# Side-chain substitutions in a minibinder against a VOC family protein

The target is a VOC family protein from Actinomycetes.

Target sequence: MIGCLYTVVIDCPVPGELAGFYEKLLSLSRQEDAGDFIVLQNAAGTPVVAFQRVENFRAPRWTDSARPPQMHIDVMVADLNVAEEQVLALGATLLDGSDKPIGYRVYEDPVGHPFCLITPEEA

Starting minibinder sequence: SGWSAKVEAGGKTFEYDADKNTLKIDDKKFKLPPIPGPSLMLVDDNSYLVIIDPERKRLFVAPLSQ

A model of the two together, with the target as the first chain:
Amino acid sequence: MIGCLYTVVIDCPVPGELAGFYEKLLSLSRQEDAGDFIVLQNAAGTPVVAFQRVENFRAPRWTDSARPPQMHIDVMVADLNVAEEQVLALGATLLDGSDKPIGYRVYEDPVGHPFCLITPEEA
Amino acid sequence: SGWSAKVEAGGKTFEYDADKNTLKIDDKKFKLPPIPGPSLMLVDDNSYLVIIDPERKRLFVAPLSQ
């Protein structure tokens, strides 16, 4: 083993604002806050995701082959309708989904990174 | 396409089926959206990081607790 995963880093224009979104979305808290680099931790104090300031940030575009998303976060929720209301209030934008309470729906976070809400399929 | 993977961690079984784009965690099955690139998720009260990388045909499960 050469090394261990420390965290996953997400580029953004304003780390404090985007970190705040993910604190609520994922129930995480700040481990480090250096202004230009913020690390969120789980309840055990282990780093999970981090946010790095990038000048001239350009959001990925799901349908644009010149700037496709390179990865995305899937978020497990109990009810898609309840969770959708919550993420839209936090500043997310719905991209693709249904009005059913199960399955998945696709969103952009406040700066344009895609993420999904997912539930278990019923049998 | 057409690959599958199975990983056991923390007393749970994680199974990914690329043809159906589904992740099964024990008895619960999730249909994942068709978004390009790796999928990252936290499971079991943020105790595990799960990464699905369809281009490298890999499923990673990493504990986030000591």
């Amino acid at each position: 083993m050469i090394g261990c995963l420390y965290t996953v880093v997400i580029d953004c224009p304003v780390p404090g604002e985007l970190a705040g979104f993910y604190e609520k979305l994922l129930s995480l808290s700040r481990q480090e806050d250096a202004g230009d680099f913020i690390v969120l931790q789980n309840a055990a104090g282990t780093p999970v995701v981090a946010f790095q300031r990038v000048e001239n940030f350009r959001a990925p575009r799901w349908t644009d082959s010149a700037r496709p998303p390179q990865m995305h976060i899937d978020v497990m929720v109990a009810d898609l309708n309840v969770a959708e209301e919550q993420v839209l209030a936090l500043g997310a934008t719905l991209l693709d989904g249904s009005d059913k309470p199960i399955g998945y729906r696709v969103y952009e976070d406040p700066v344009g990174h895609p993420f999904c809400l997912i539930t278990p399929e019923e049998a | 396409s057409g690959w599958s993977a199975k990983v056991e961690a923390g007393g749970k079984t994680f199974e990914y089926d690329a043809d159906k784009n589904t992740l099964k965690i024990d008895d619960k099955k999730f249909k994942l959206p068709p978004i390009p690139g790796p999928s990252l998720m936290l499971v079991d009260d943020n105790s595990y990081l799960v990464i699905i990388d369809p281009e490298r045909k890999r499923l990673f499960v990493a504990p986030l607790s000591q």

All structures and binding outcomes here are computed predictions, untested by experiment.

## 1. D45G

The prediction flags D45G as probably indistinguishable from the starting sequence, which remains the working design. Neither aspartate nor glycine makes a lasting target contact from this binder loop, so there is apparently little to lose.

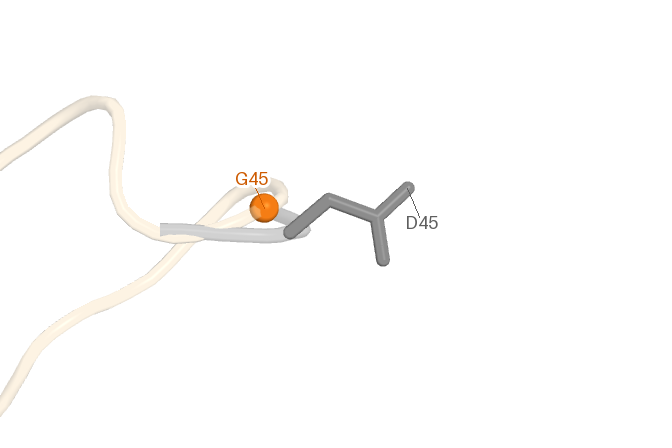
D45G, with no target residue near enough to draw; close-ups show old side chains in gray, new ones in orange and target residues in blue. These views use one predicted model apiece and draw its polar contacts as dashes; the discussion ignores those that don't recur across predictions.

## 2. P33E

The predicted effect of P33E on binding is neutral. Like the loop proline, glutamate rests against target Y104 and C116, and it adds contact with V106 and a hydrogen bond to Y104. These gains may be offset by its proximity to the target's negatively charged D96 and by binder P34 leaving Y104.

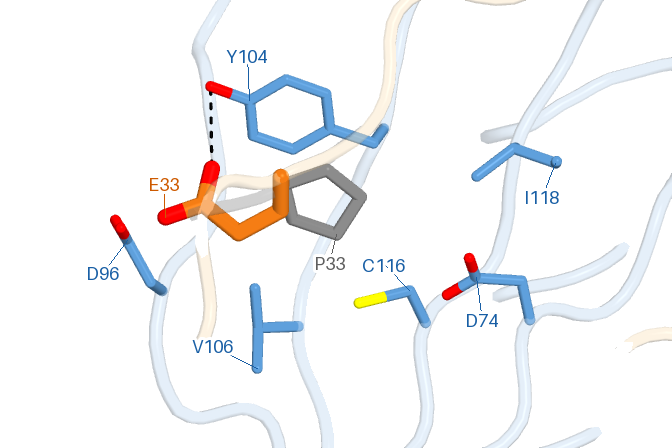
P33E with target D96, Y104, V106 and C116.

## 3. S39Y

Relative to the working design, S39Y makes the predicted interaction far weaker. The serine, on the binder's fifth strand, lies against target H72 and hydrogen-bonds to D74. The variant cannot be placed reliably, but a bulky ring plausibly does not fit where a small hydroxyl does.

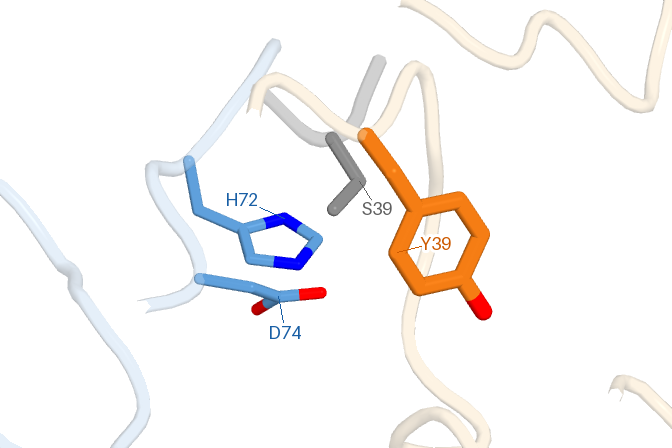
S39Y with target H72 and D74.

## 4. N46E

The N46E variant is a weaker predicted binder than the working design. On the sixth strand, asparagine hydrogen-bonds to the backbone of target L26 and touches L28, while its own backbone bonds to target N42. The variant's placement is uncertain, though glutamate's inability to donate a side-chain hydrogen bond could matter.

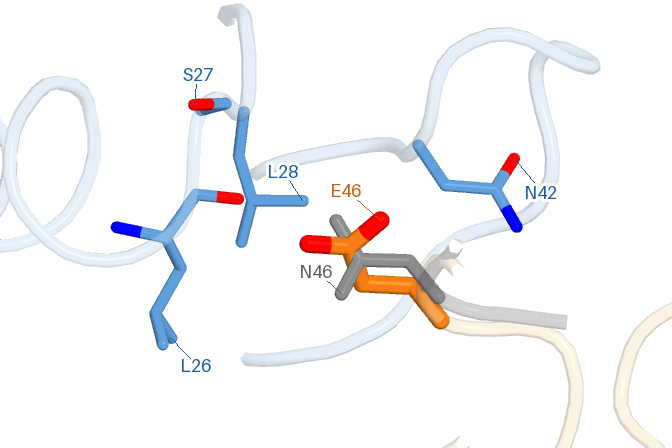
N46E with target L26, L28 and N42.

## 5. L42M and V43Q

Together, L42M and V43Q are flagged as probably looser in the prediction. Both lie on the fifth strand, where leucine meets target L26 and V48 and valine meets M76. These hydrophobic contacts may be disturbed, but no dependable structure emerges and neither substitution can be singled out.

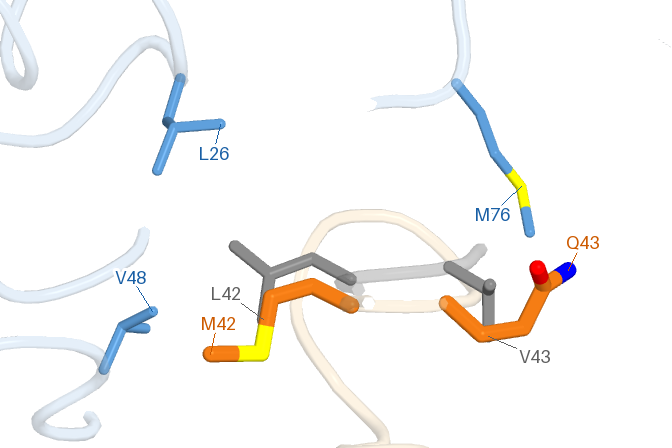
L42M and V43Q with target L26, V48 and M76.

## 6. K28R and V43Y

For K28R with V43Y, the computed effect is neutral. On the fourth strand, arginine only grazes target P120, where lysine rested. Tyrosine preserves valine's contact with target M76, suggesting room for a ring. Binder P33 gains contact with target D74, while binder I25 loses M76.

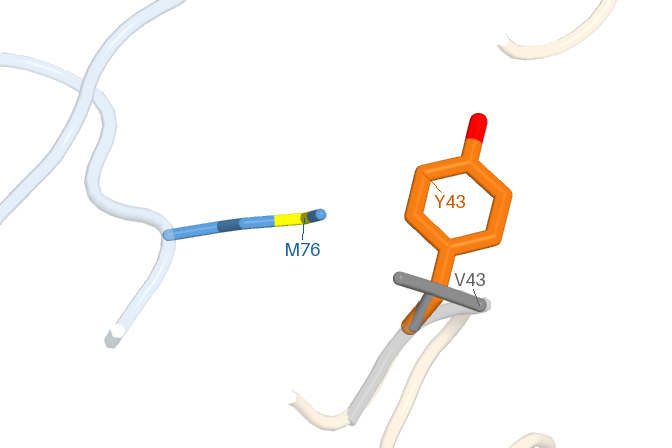
V43Y with target M76.

## 7. P38Y

P38Y leaves the modelled interaction neither stronger nor weaker. Tyrosine retains the loop proline's contact with target M71 and its backbone bonds to H72, and adds one to Q70, while binder L64 loses target V48. The position seems to work largely through its backbone.

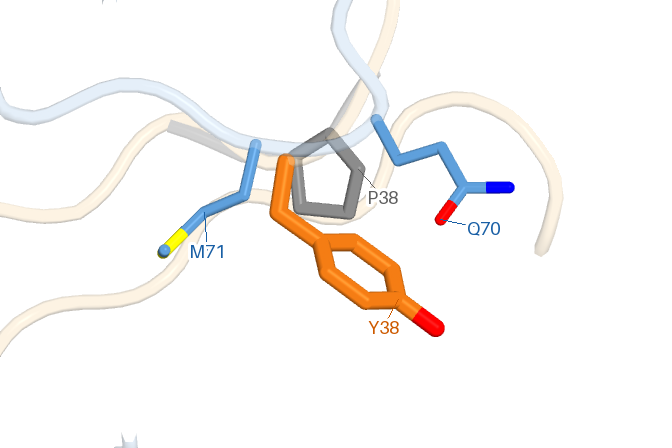
P38Y with target Q70 and M71.

## 8. S47P

Built from the working design, the S47P variant is a far stronger predicted binder and takes its place. Serine, on the sixth strand, has no persistent target contact, whereas proline settles against target T46 and V48. Its rigid, nonpolar ring probably fills unused space.

The surroundings also adjust. Binder D45 now touches and hydrogen-bonds to target N42, binder L40 trades target M71 for V49, and binder I25 and M41 leave target M76.

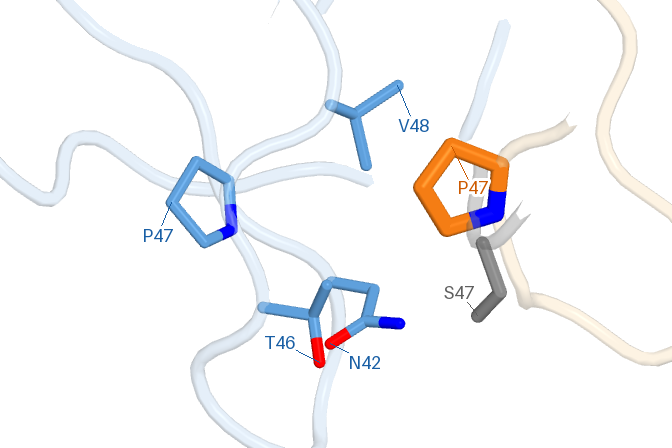
S47P with target N42, T46, P47 and V48, the old binder superimposed on the new pose.

## 9. L42F and V43A

The prediction flags L42F with V43A as probably far looser than the new working design. Phenylalanine keeps target L26 and V48, reaches I73 and forms backbone bonds with D74 and M76, while alanine, like valine, only brushes M76. However, binder D45 stops resting against target N42, and binder P47 leaves T46. The larger ring may displace this region, though its effect is not isolated.

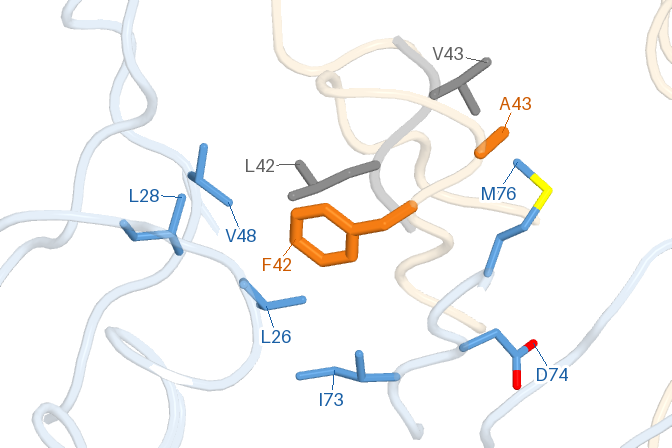
L42F and V43A with target L26, V48, I73, D74 and M76.

## 10. P38V

P38V has a neutral predicted effect. Valine keeps contact with target M71 and pairs its backbone with Q70 and H72. Binder L49 gains target L5 as binder S39 loses H72. That proline, tyrosine and valine all serve supports a mainly backbone role.

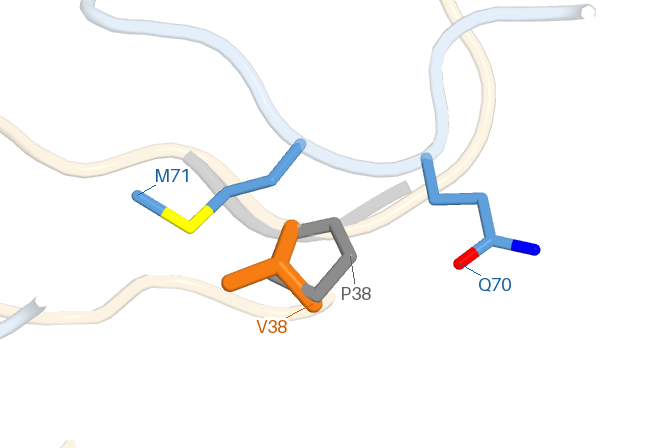
P38V with target Q70 and M71.

## 11. K31I and I35Y

Relative to the working design, K31I with I35Y leaves predicted binding about the same. On the fourth strand, isoleucine keeps lysine's contact with target E121 but loses Y104. In the following loop, tyrosine retains target W62 and H72 and exchanges V106 and C116 for P69, suggesting that this surface accepts different hydrophobic shapes.

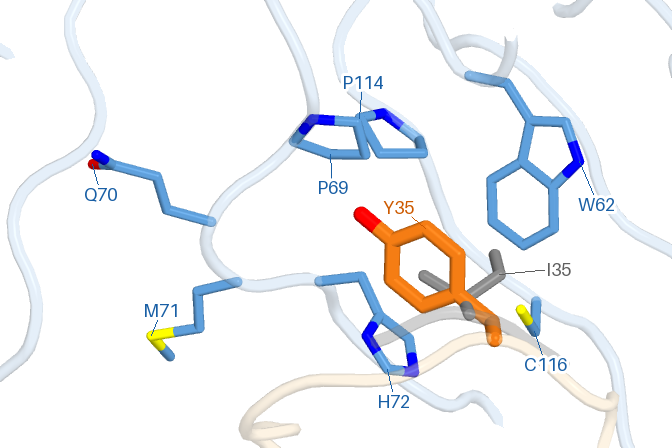
I35Y with target W62, P69, H72 and C116.

## 12. K28L and P33A

The variant carrying K28L and P33A is the stronger predicted binder and becomes the working design. Leucine, like lysine, hardly reaches target P120, while alanine keeps target Y104 but gives up C116. These contacts do not explain the gain, and neither substitution can take sole credit.

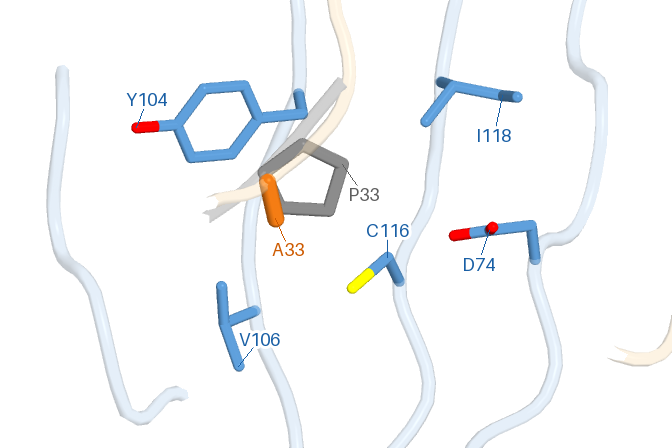
P33A with target Y104, V106 and C116.

## 13. K29M and A33L

K29M with A33L is flagged as probably looser in the model. Methionine preserves the fourth strand's backbone bond to target E121. Leucine extends beyond target Y104 to W62 and C116, but binder I35 loses target H72, V106 and C116. Leucine may crowd its neighbor, although K29M could contribute and the earlier glutamate shows that length alone is tolerable.

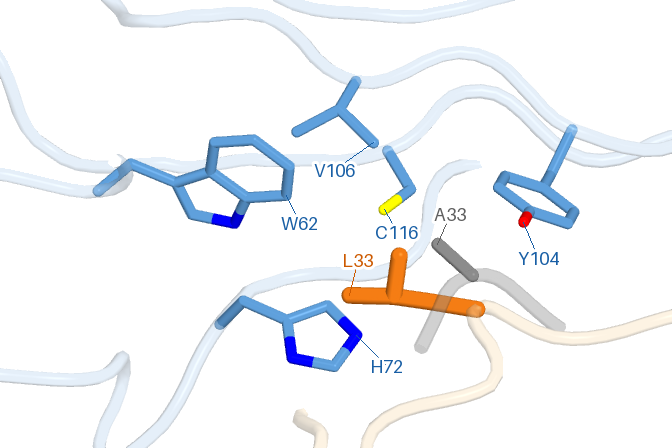
A33L with target W62, H72, Y104, V106 and C116.

## 14. V43T and A62N

The predicted effect of V43T with A62N is unfavorable. Threonine contacts target M76 more fully than valine, and binder M41 regains it too. On the seventh strand, asparagine only skims target L5, as alanine did. Both substitutions add polarity near nonpolar residues, but the contacts offer no clear cause.

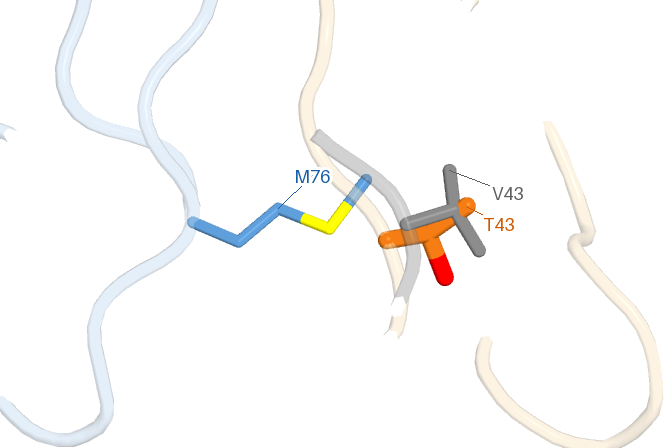
V43T with target M76.

## 15. L40I and V43I

Relative to the working design, L40I with V43I weakens the predicted interaction. Position 40, on the fifth strand, keeps its backbone bonds to target H72 and D74 but exchanges V8, V49 and I73 for M71. I43 rests against target M76, while binder L64 loses T7 and binder S65 loses its backbone bond to L5. Isoleucine's branching near the backbone may fit leucine's site poorly, though the two substitutions are not separated.

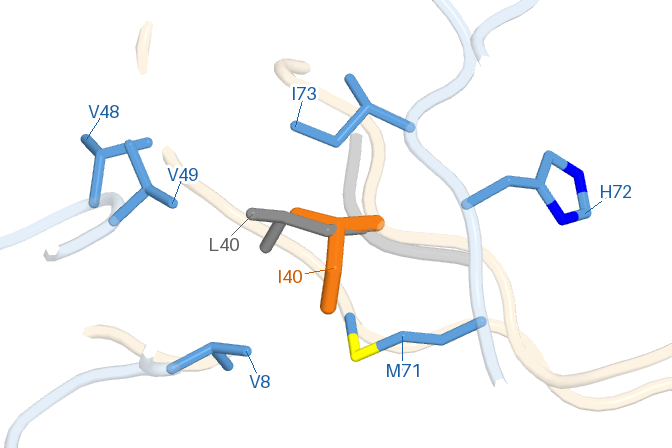
L40I with target V8, V49, M71 and I73.

## 16. L64I

The L64I variant is predicted to bind about as well as the working design. In the binder's terminal loop, isoleucine keeps target L5 and loses T7, while binder S65 gains contact with target P47, perhaps in compensation.

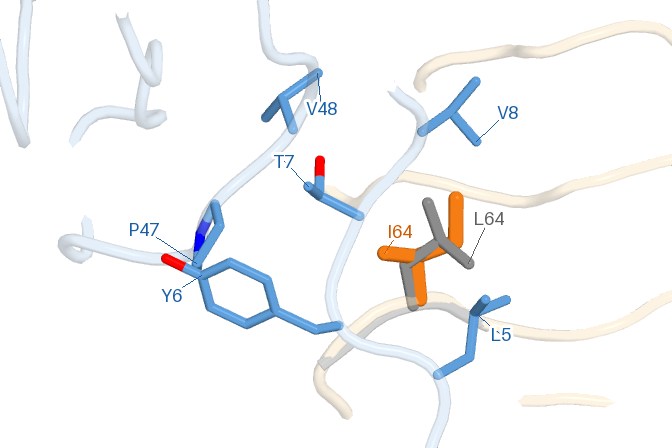
L64I with target L5, T7 and P47.

## 17. K31D

The prediction flags K31D as probably looser. Lysine lies against target Y104 and E121, whereas aspartate loses Y104 and brings a negative charge beside E121. A new salt bridge between binder K29 and E121 does not make up the deficit. Since the neutral design containing K31I also lost Y104, charge repulsion is the likelier cause.

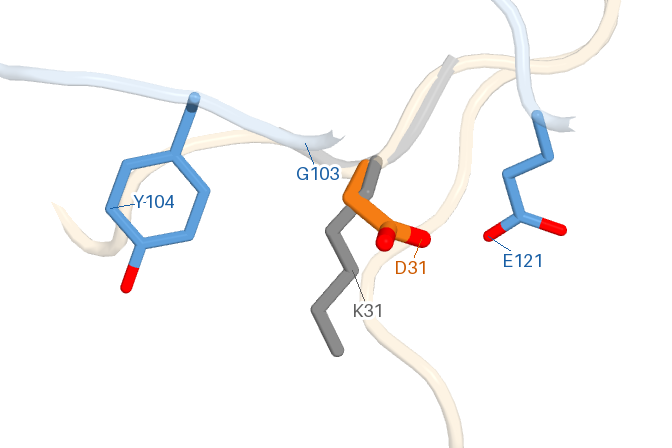
K31D with target Y104 and E121.

## The final design and the target's preferences

The best design is design 12, which carries K28L, P33A and S47P. Its interface is modelled with confidence, and its predicted binding is far better than the starting sequence's.

Final sequence: SGWSAKVEAGGKTFEYDADKNTLKIDDLKFKLAPIPGPSLMLVDDNPYLVIIDPERKRLFVAPLSQ

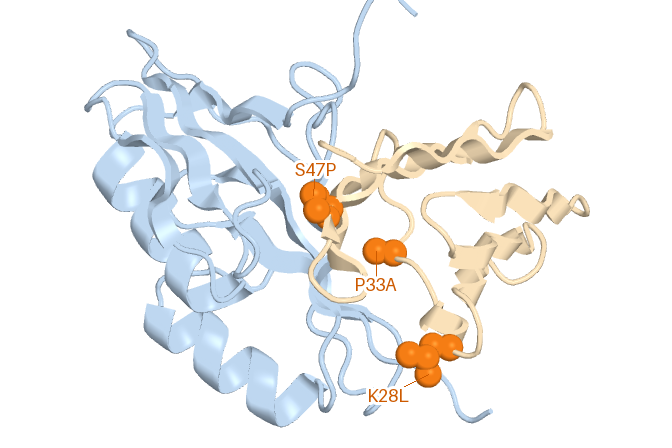
The final complex, with the target in pale blue, the binder in pale orange and the side chains that differ from the start as orange spheres.

The predictions favor a binder that pairs its backbone with the target: binder positions 38 and 40 with H72 and D74, position 29 with E121, and position 65 with L5. Hydrophobic side chains support this pairing. Binder F30, never varied, covers target M76 and I118 to P120, binder I35 lies against W62, H72, V106 and C116, and leucines at 40 and 42 meet V8, V49 and I73, and L26 and V48, respectively.

The clearest predicted gain comes from proline at binder position 47, against target T46 and V48. The models also favor keeping a small hydrogen-bonding serine at 39 and, jointly, leucine at 28 with alanine at 33. Position 38 accepts varied side chains, and 64 takes leucine or isoleucine.

The predictions disfavor tyrosine at binder position 39 and acidic residues at 31 and 46. Replacing L40 or L42, or placing leucine at 33, also appears unfavorable, although that evidence comes only from paired substitutions.